Interviewer: The binder covers a mostly helical, acidic patch on acyl carrier protein from Liberibacter africanus.

The target's sequence is MSNTGDNSSQNKMSAGHAADSFTEEYITQTVYDITQSHLGKLKNVEVTKSSRFIEDLGADSLDTVELVMNFEEEFEIDISEDNAKSILTIGDAIDFIKKACEEKREKSGEIAEEIVEK

The starting binder, a nanobody numbered sequentially along its chain, is QVQLVESGGGSVQAGGSLRLSCAASGSTFSIRSMGWFRQAPGKEREGVAALRRNGDKTYYADSVKGRFTVSLDNAKNTVYLQMNSLKPEDTALYYCAARRFRLITRWSEHLIHYWGQGTQVTVSA

Co-folded model of the target and the binder:
């Protein structure tokens, strides 16, 4: 959910900044933007979650490695070589990033709740 | 949209210092990283230095490490480049750049969303 409806109760620490990066809509749009910026030549091509990086968007194998590295840096997550091999479509990337960001947010929330209890 | 305006360029003798400033205005809320590129005559534009807006990570080209420092004043939406121990090889048109991504390890021009007009730095021997 957006943090706009809850900003008064959650503005006490940096957890609010992490919440801005977690929405599925933000992840989706950012994956689209990074992919389009990196591949550069996708003019008038509709990009959807079913779009395949290589077959539909014209990425070569080097492009896909570099895209994964860009996603890792942007979202501050680790994508193992095995997981990277399973990322064939835009949707695959979004799903993986969403799960990884959610796991990271849950760990941060647990730490913050322990501190606030004191 | 975002507008970037550079200032602080000029001429200096080798060994001297200059401080470049770049003020951002407009829809600056979307900027997640800011930094500097330069282009010497007859050369391709290259990344010089950049930082994430929250200040947790910086990039420096190998040729400027230890001599240049990038910094940011979030209250003024202004990024600075402090250039010390200047060499004639630093002579170039310096561009302010900003983007909506956190990416900093690859401070490459094809990922930049906003560019300034450039400010000239000339270092004489």
């Amino acid at each position: 959910m957006s943090n706009t409806g809850d900003n008064s109760s959650q503005n006490k620490m940096s957890a609010g900044h992490a919440a801005d990066s977690f929405t599925e809509e933000y992840i989706t749009q950012t994956v689209y933007d990074i992919t389009q910026s990196h591949l550069g030549k996708l003019k008038n091509v509709e990009v959807t979650k079913s779009s395949r990086f290589i077959e539909d968007l014209g990425a070569d194998s080097l492009d896909t490695v570099e895209l994964v590295m860009n996603f890792e840096e942007e979202f501050e997550i680790d994508i193992s070589e095995d997981n990277a091999k399973s990322i064939l479509t835009i949707g695959d990337a979004i799903d993986f990033i969403k799960k990884a960001c959610e796991e990271k947010r849950e760990k941060s929330g647990e730490i913050a709740e322990e501190i606030v209890e004191k | 949209q975002v507008q970037l305006v550079e200032s602080g360029g000029g001429s200096v003798q080798a060994g001297g210092s200059l401080r470049l400033s770049c003020a951002a205005s407009g829809s600056t809320f979307s900027i997640r990283s800011m930094g500097w590129f330069r282009q010497a005559p007859g050369k391709e534009r290259e990344g010089v230095a950049a930082l994430r807006r929250n200040g947790d990570k910086t990039y420096y080209a190998d040729s400027v490490k230890g001599r240049f420092t990038v910094s940011l004043d979030n209250a003024k939406n202004t990024v600075y480049l402090q250039m010390n121990s200047l060499k004639p090889e630093d002579t170039a048109l310096y561009y302010c750049a900003a983007r909506r991504f956190r990416l900093i390890t690859r401070w490459s021009e094809h990922l930049i969303h906003y560019w300034g007009q450039g400010t000239q730095v000339t270092v004489s021997a």

How do they meet?

Designer: Mainly through the binder's CDR3 loop, which lies against the target's Asp33, Ile34, Ser37, Met69, Asn70, Glu73 and Glu74. CDR1 reaches the target's Tyr26, and CDR2 its Glu73 and Glu76. Every structure and binding change here is a computer prediction, with nothing measured in a lab.

Interviewer: Would a binder mutant with arginine 52 to tyrosine, phenylalanine 101 to aspartate and leucine 111 to valine outcompete the starting design?

Designer: No, it is predicted to lose heavily. Originally, Arg52 forms a salt bridge with the target's Glu76, Phe101 rests on its Asp33 and Ile34, and Leu111 touches its Ser37. The mutant has no reliable pose, but removing a positive charge and putting aspartate beside Asp33 could both hurt.

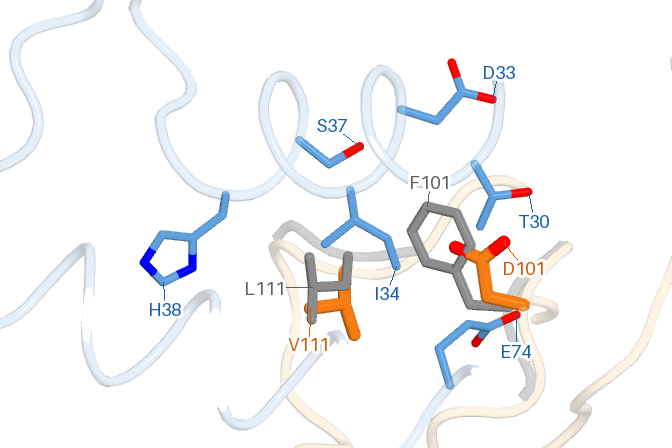
Phenylalanine 101 to aspartate and leucine 111 to valine, overlaid on the earlier pose near Asp33, Ile34 and Ser37, with old side chains gray, new ones orange and target residues blue. The close-ups each come from a single predicted structure, whose polar contacts are dashed; the description keeps to bonds found in a majority of the models.

Interviewer: What's the verdict on arginine 32 to leucine with phenylalanine 101 to arginine?

Designer: Unfavourable, with weaker predicted binding and no dependable pose. Arg32 in CDR1 hydrogen-bonds to the target's Tyr26, which leucine's side chain cannot do. Arginine at 101 complements the target's charge, but may cover Ile34 less well than a ring.

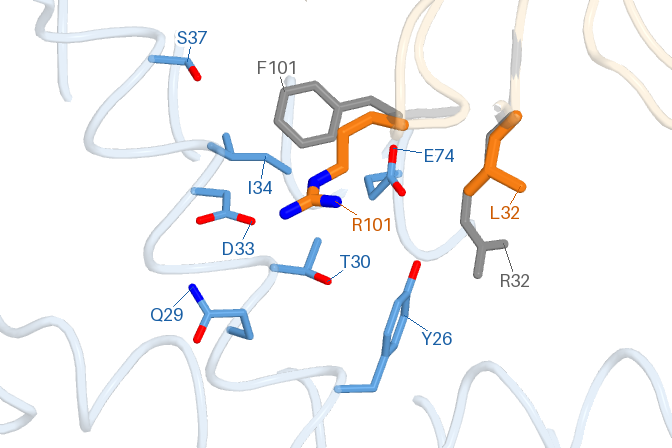
Arginine 32 to leucine and phenylalanine 101 to arginine, overlaid on the earlier pose near the target's Tyr26, Asp33 and Ile34.

Interviewer: What happens with isoleucine 104 to tyrosine and arginine 106 to serine?

Designer: Predicted binding deteriorates, and placement becomes uncertain. Ile104 bonds to the target's Glu73 through its backbone, which tyrosine could in principle preserve. Arg106 lies on Met69, hydrogen-bonds to its backbone and to Asn70, and pairs with Glu73. Serine probably lacks the reach and charge for that.

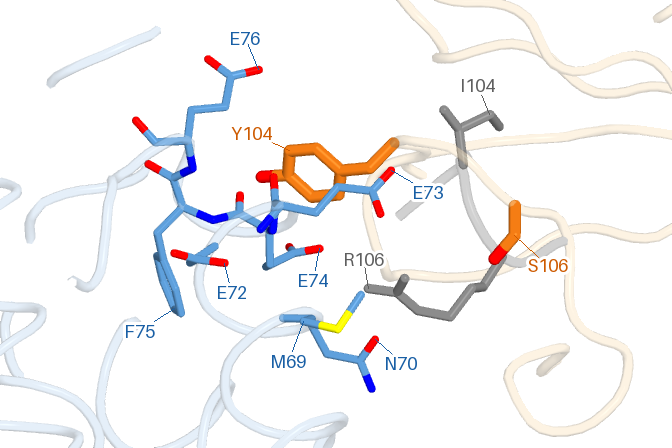
Isoleucine 104 to tyrosine and arginine 106 to serine, overlaid on the earlier pose near the target's Met69, Asn70 and Glu73.

Interviewer: Would the binder lose grip with arginine 52 to histidine, leucine 103 to histidine and isoleucine 104 to lysine?

Designer: Yes, its modelled grip loosens, and no clear pose emerges. Mostly neutral histidine is a doubtful replacement in Arg52's salt bridge. Leu103 nestles against the target's Asn70, Glu73 and Glu74, where a ring may fit awkwardly. Any benefit from lysine's charge fails to compensate.

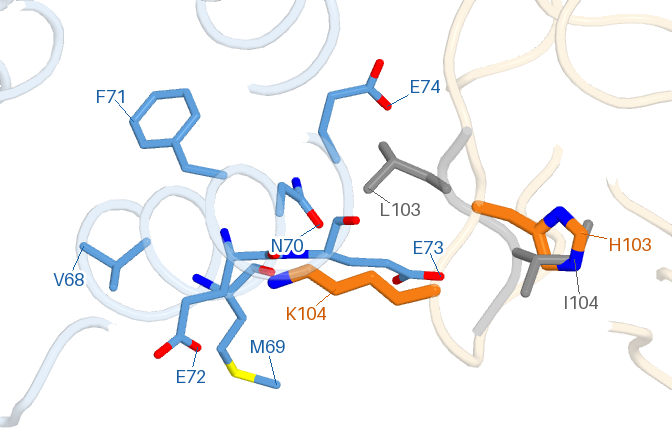
Leucine 103 to histidine and isoleucine 104 to lysine, overlaid on the earlier pose near the target's Asn70, Glu73 and Glu74.

Interviewer: How would you categorise arginine 32 to valine, aspartate 56 to asparagine and leucine 111 to glutamine?

Designer: Affinity-reducing, by prediction, with no trustworthy pose. Asparagine removes a negative charge near the target's Glu76, which ought to help. Altering the contacts of Arg32 with Tyr26 and Leu111 with Ser37 may outweigh that.

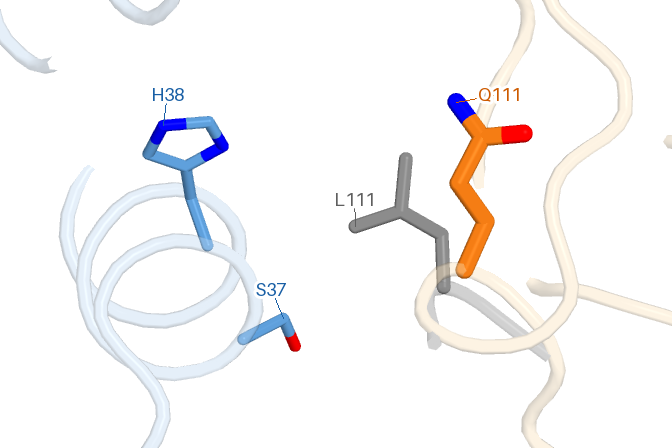
Leucine 111 to glutamine, overlaid on the earlier pose near the target's Ser37 and His38.

Interviewer: How do aspartate 56 to tyrosine, arginine 100 to tyrosine and phenylalanine 101 to leucine alter the interaction?

Designer: The predicted interaction is diminished, and the pose is unresolved. Arg100 only grazes the target's Asp33 and Glu74. Leucine keeps 101 hydrophobic but may miss the ring's broad face, though either new tyrosine could also be responsible.

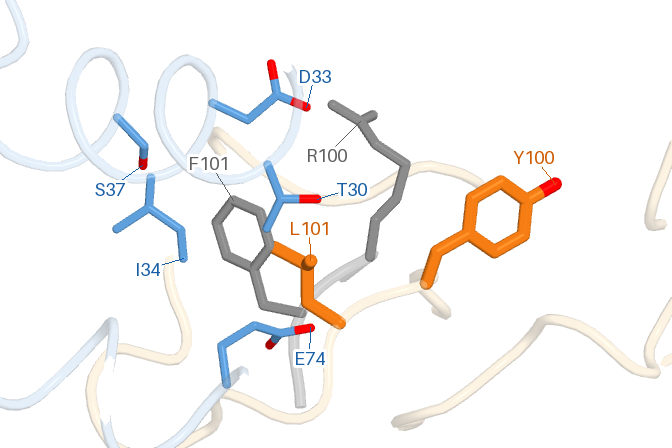
Arginine 100 to tyrosine and phenylalanine 101 to leucine, near the target's Asp33, Ile34 and Glu74.

Interviewer: Would asparagine 54 to aspartate, aspartate 56 to serine and arginine 100 to proline outcompete the starting design?

Designer: Yes, the prediction says so, and this mutant becomes the best design so far. Position 54 makes no lasting contact either way, Ser56 removes the like charge near Glu76, and Pro100 skims the target as arginine did. Elsewhere, the binder's Leu103 gains contact with Ile34, and Leu111 with His38. Proline may steady CDR3, but the three contributions can't be separated.

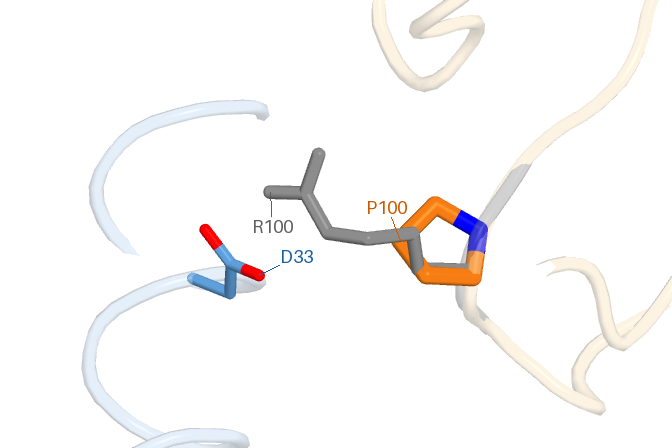
Arginine 100 to proline near the target's Asp33, with the old binder overlaid on the new pose.

Interviewer: Building on that, what's the verdict on phenylalanine 101 to aspartate with leucine 103 to methionine?

Designer: Strongly unfavourable for predicted binding, with no credible pose. Both original residues touch the target's Ile34. Methionine is a mild change, so I suspect the aspartate, which trades hydrophobic cover for likely repulsion from Asp33.

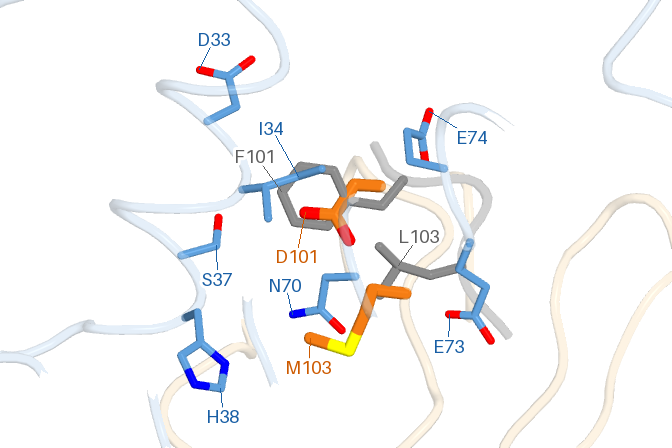
Phenylalanine 101 to aspartate and leucine 103 to methionine, near the target's Asp33, Ile34 and Glu73.

Interviewer: What happens with phenylalanine 101 to serine and leucine 111 to valine?

Designer: Predicted binding deteriorates sharply, without a settled pose. Both side chains shrink, plausibly uncovering the target's Asp33 and Ile34 beneath Phe101, and its Ser37 and His38 beneath Leu111. So a mutant can fare this badly without added negative charge.

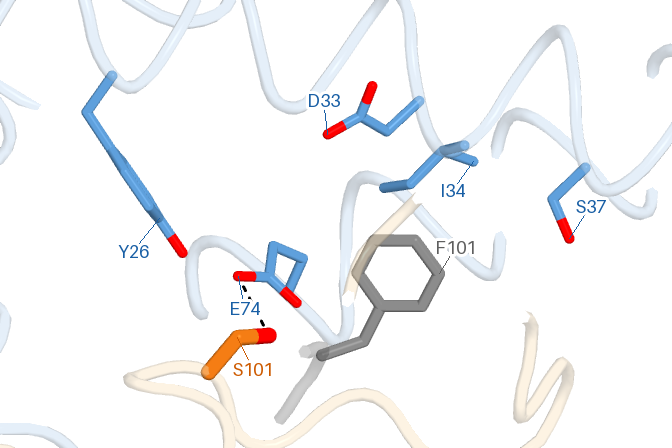
Phenylalanine 101 to serine, near the target's Asp33, Ile34 and Ser37.

Interviewer: Would leucine 103 to tryptophan with threonine 105 to asparagine cost the binder its grip?

Designer: Yes, the computed grip is much looser and the placement unreliable. Tryptophan may crowd Leu103's space between the target's Ile34, Asn70 and Glu73. Thr105 holds Glu73 through both backbone and hydroxyl, a geometry asparagine may not reproduce.

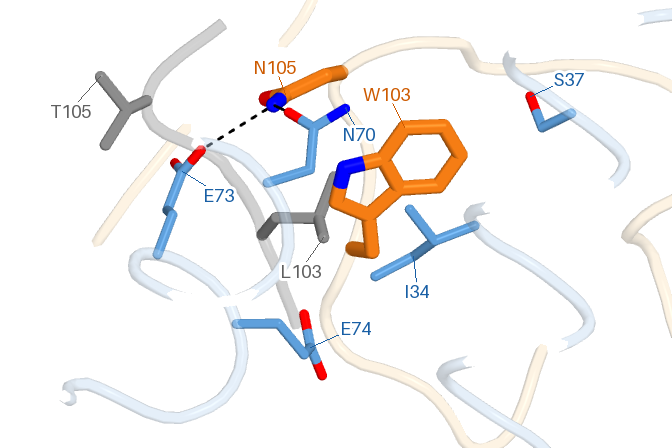
Leucine 103 to tryptophan and threonine 105 to asparagine, near the target's Ile34, Asn70 and Glu73.

Interviewer: How would you categorise arginine 99 to serine with threonine 105 to serine?

Designer: Affinity-enhancing in the prediction, so both carry forward. Position 99 has no stable target contact before or after, and Ser105 keeps both bonds to Glu73. The pose shifts: the binder's Arg52 gains a hydrogen bond to Glu73's backbone, while Leu103 loses its backbone bond to Glu74 and Leu111 leaves Ser37 and His38. Those contacts don't readily explain the gain.

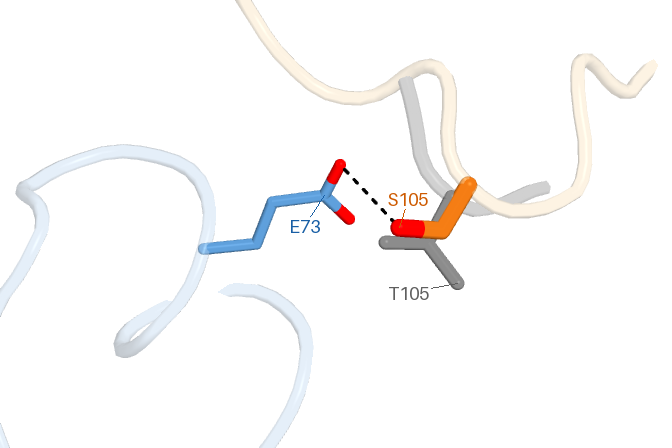
Threonine 105 to serine beside the target's Glu73, with the old binder overlaid on the new pose.

Interviewer: How do serine 30 to isoleucine, arginine 102 to glycine and leucine 103 to asparagine alter the interaction?

Designer: It is greatly diminished in the model, with no convincing pose. Ser30 has no regular contact to lose, but Arg102 now bonds to the target's Glu74 and forms a salt bridge with Glu76. Glycine removes that side chain and may slacken the loop, while asparagine gives up Leu103's hydrophobic surface.

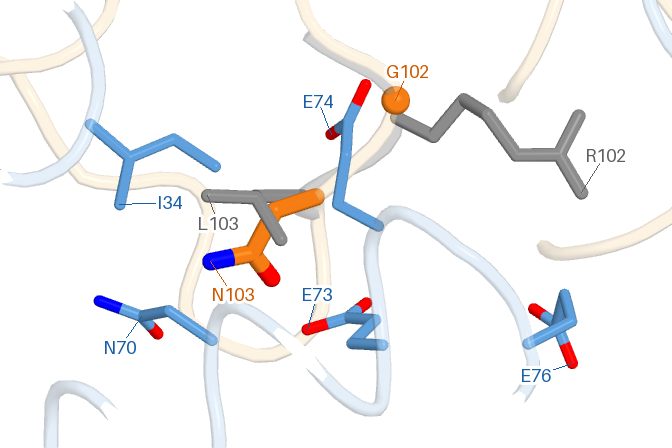
Arginine 102 to glycine and leucine 103 to asparagine, overlaid on the earlier pose near the target's Ile34, Glu74 and Glu76.

Interviewer: Would leucine 103 to serine with histidine 110 to glutamine outcompete the best design so far?

Designer: Yes, it is expected to, and both mutations are kept. Ser103 gives up the target's Ile34 but hydrogen-bonds to Asn70 and Glu73 and restores the backbone bond to Glu74. A small hydroxyl seems to suit this polar spot. Where His110 only brushed the target, Gln110 rests on His38 and bonds to its backbone, so either mutation could matter. As the pose shifts, the binder's Arg106 pairs with Glu66, His113 bonds to Ser37, and Arg52 loses its bond to Glu73's backbone.

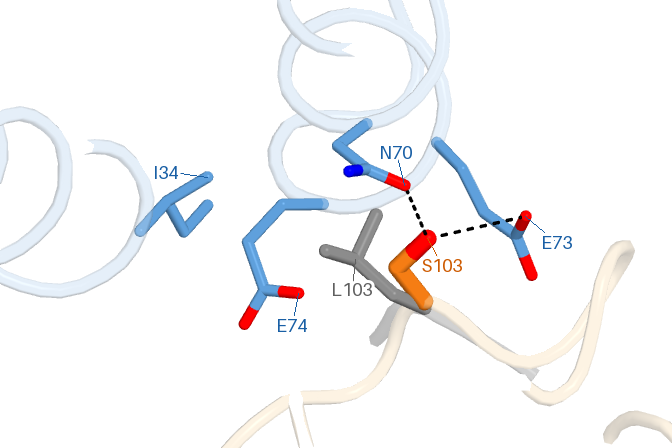
Leucine 103 to serine, near the target's Ile34, Asn70, Glu73 and Glu74.

Interviewer: What's the verdict on arginine 53 to tryptophan with arginine 106 to serine?

Designer: Unfavourable, with weaker predicted binding and a shifted pose. Neither residue at 53 engages the target steadily. Ser106 loses Arg106's packing against Glu66 and Met69 and its salt bridge with Glu66, which is the likelier cause.

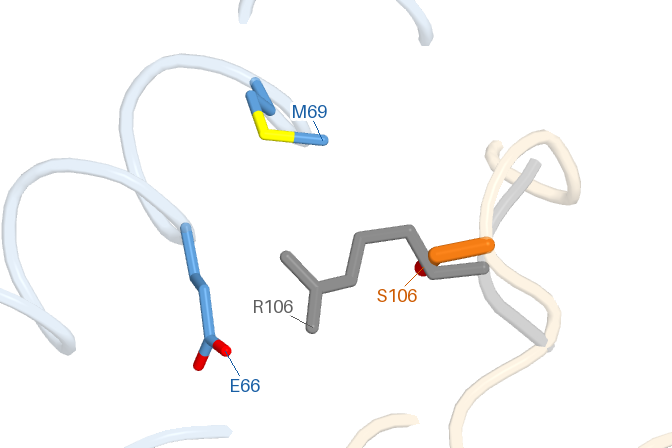
Arginine 106 to serine, near the target's Glu66 and Met69.

Interviewer: What happens with arginine 102 to glutamine and serine 103 to aspartate?

Designer: Predicted binding falls steeply, and the pose is indeterminate. Glutamine can't form Arg102's salt bridge with the target's Glu76, and aspartate replaces a hydrogen-bond donor with a negative charge beside Glu73 and Glu74. Both probably work against this acidic surface.

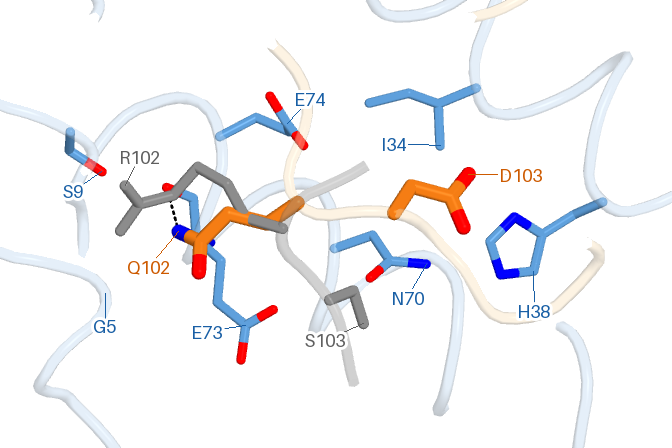
Arginine 102 to glutamine and serine 103 to aspartate, near the target's Asn70, Glu73 and Glu74.

Interviewer: Would the binder lose grip with arginine 32 to tyrosine and serine 103 to methionine?

Designer: Yes, its predicted grip loosens greatly. Tyr32 loses Arg32's by now faint contact with the target's Tyr26 and Glu74. In a shifted pose, Met103 packs against Ile34, Asn70, Glu73 and Glu74 and keeps the backbone bond, while the binder's Leu111 returns to Ser37. Serine's side-chain hydrogen bonds are gone, though, and extra packing may not replace them.

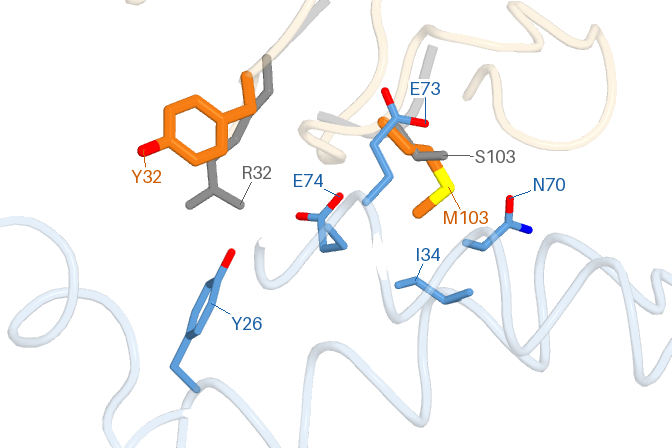
Arginine 32 to tyrosine and serine 103 to methionine, near the target's Tyr26, Asn70 and Glu73.

Interviewer: Which design comes out best overall?

Designer: The one carrying Asp54, Ser56, Ser99, Pro100, Ser103, Ser105 and Gln110. Its predicted binding is far better than the start's, with moderate confidence in the interface.

Its sequence is QVQLVESGGGSVQAGGSLRLSCAASGSTFSIRSMGWFRQAPGKEREGVAALRRDGSKTYYADSVKGRFTVSLDNAKNTVYLQMNSLKPEDTALYYCAASPFRSISRWSEQLIHYWGQGTQVTVSA

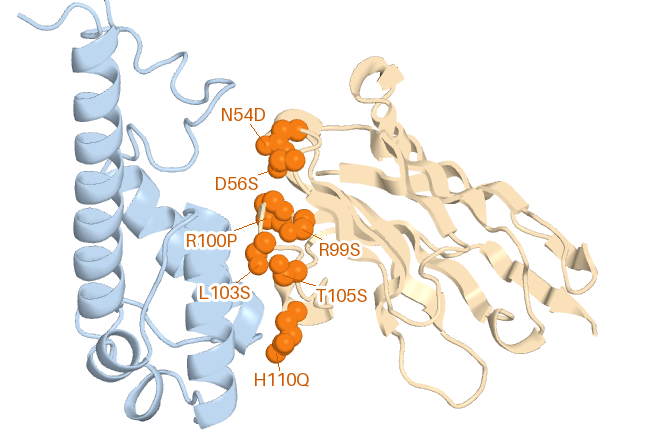
The final complex, with the target pale blue, the binder pale orange and side chains that differ from the start as orange spheres.

Interviewer: What does this target want from a binder?

Designer: The predictions favour surrounding the target's Glu73 with hydrogen-bond donors: small hydroxyl side chains at binder positions 103 and 105, and the backbone of 104 and 105. Around them, they favour positive charges, with Arg52 reaching the target's Glu73 and Glu76, Lys57 its Glu73, Arg102 its Glu76 and Arg106 its Glu66. Phe101 supplies an aromatic cover over Asp33 and Ile34, while polar Gln110 and His113 bond to His38 and Ser37.

They disfavour replacing Phe101, removing those arginines, or putting bulky or acidic side chains at 103. Every mutation was tested alongside others, so each of these preferences remains an inference.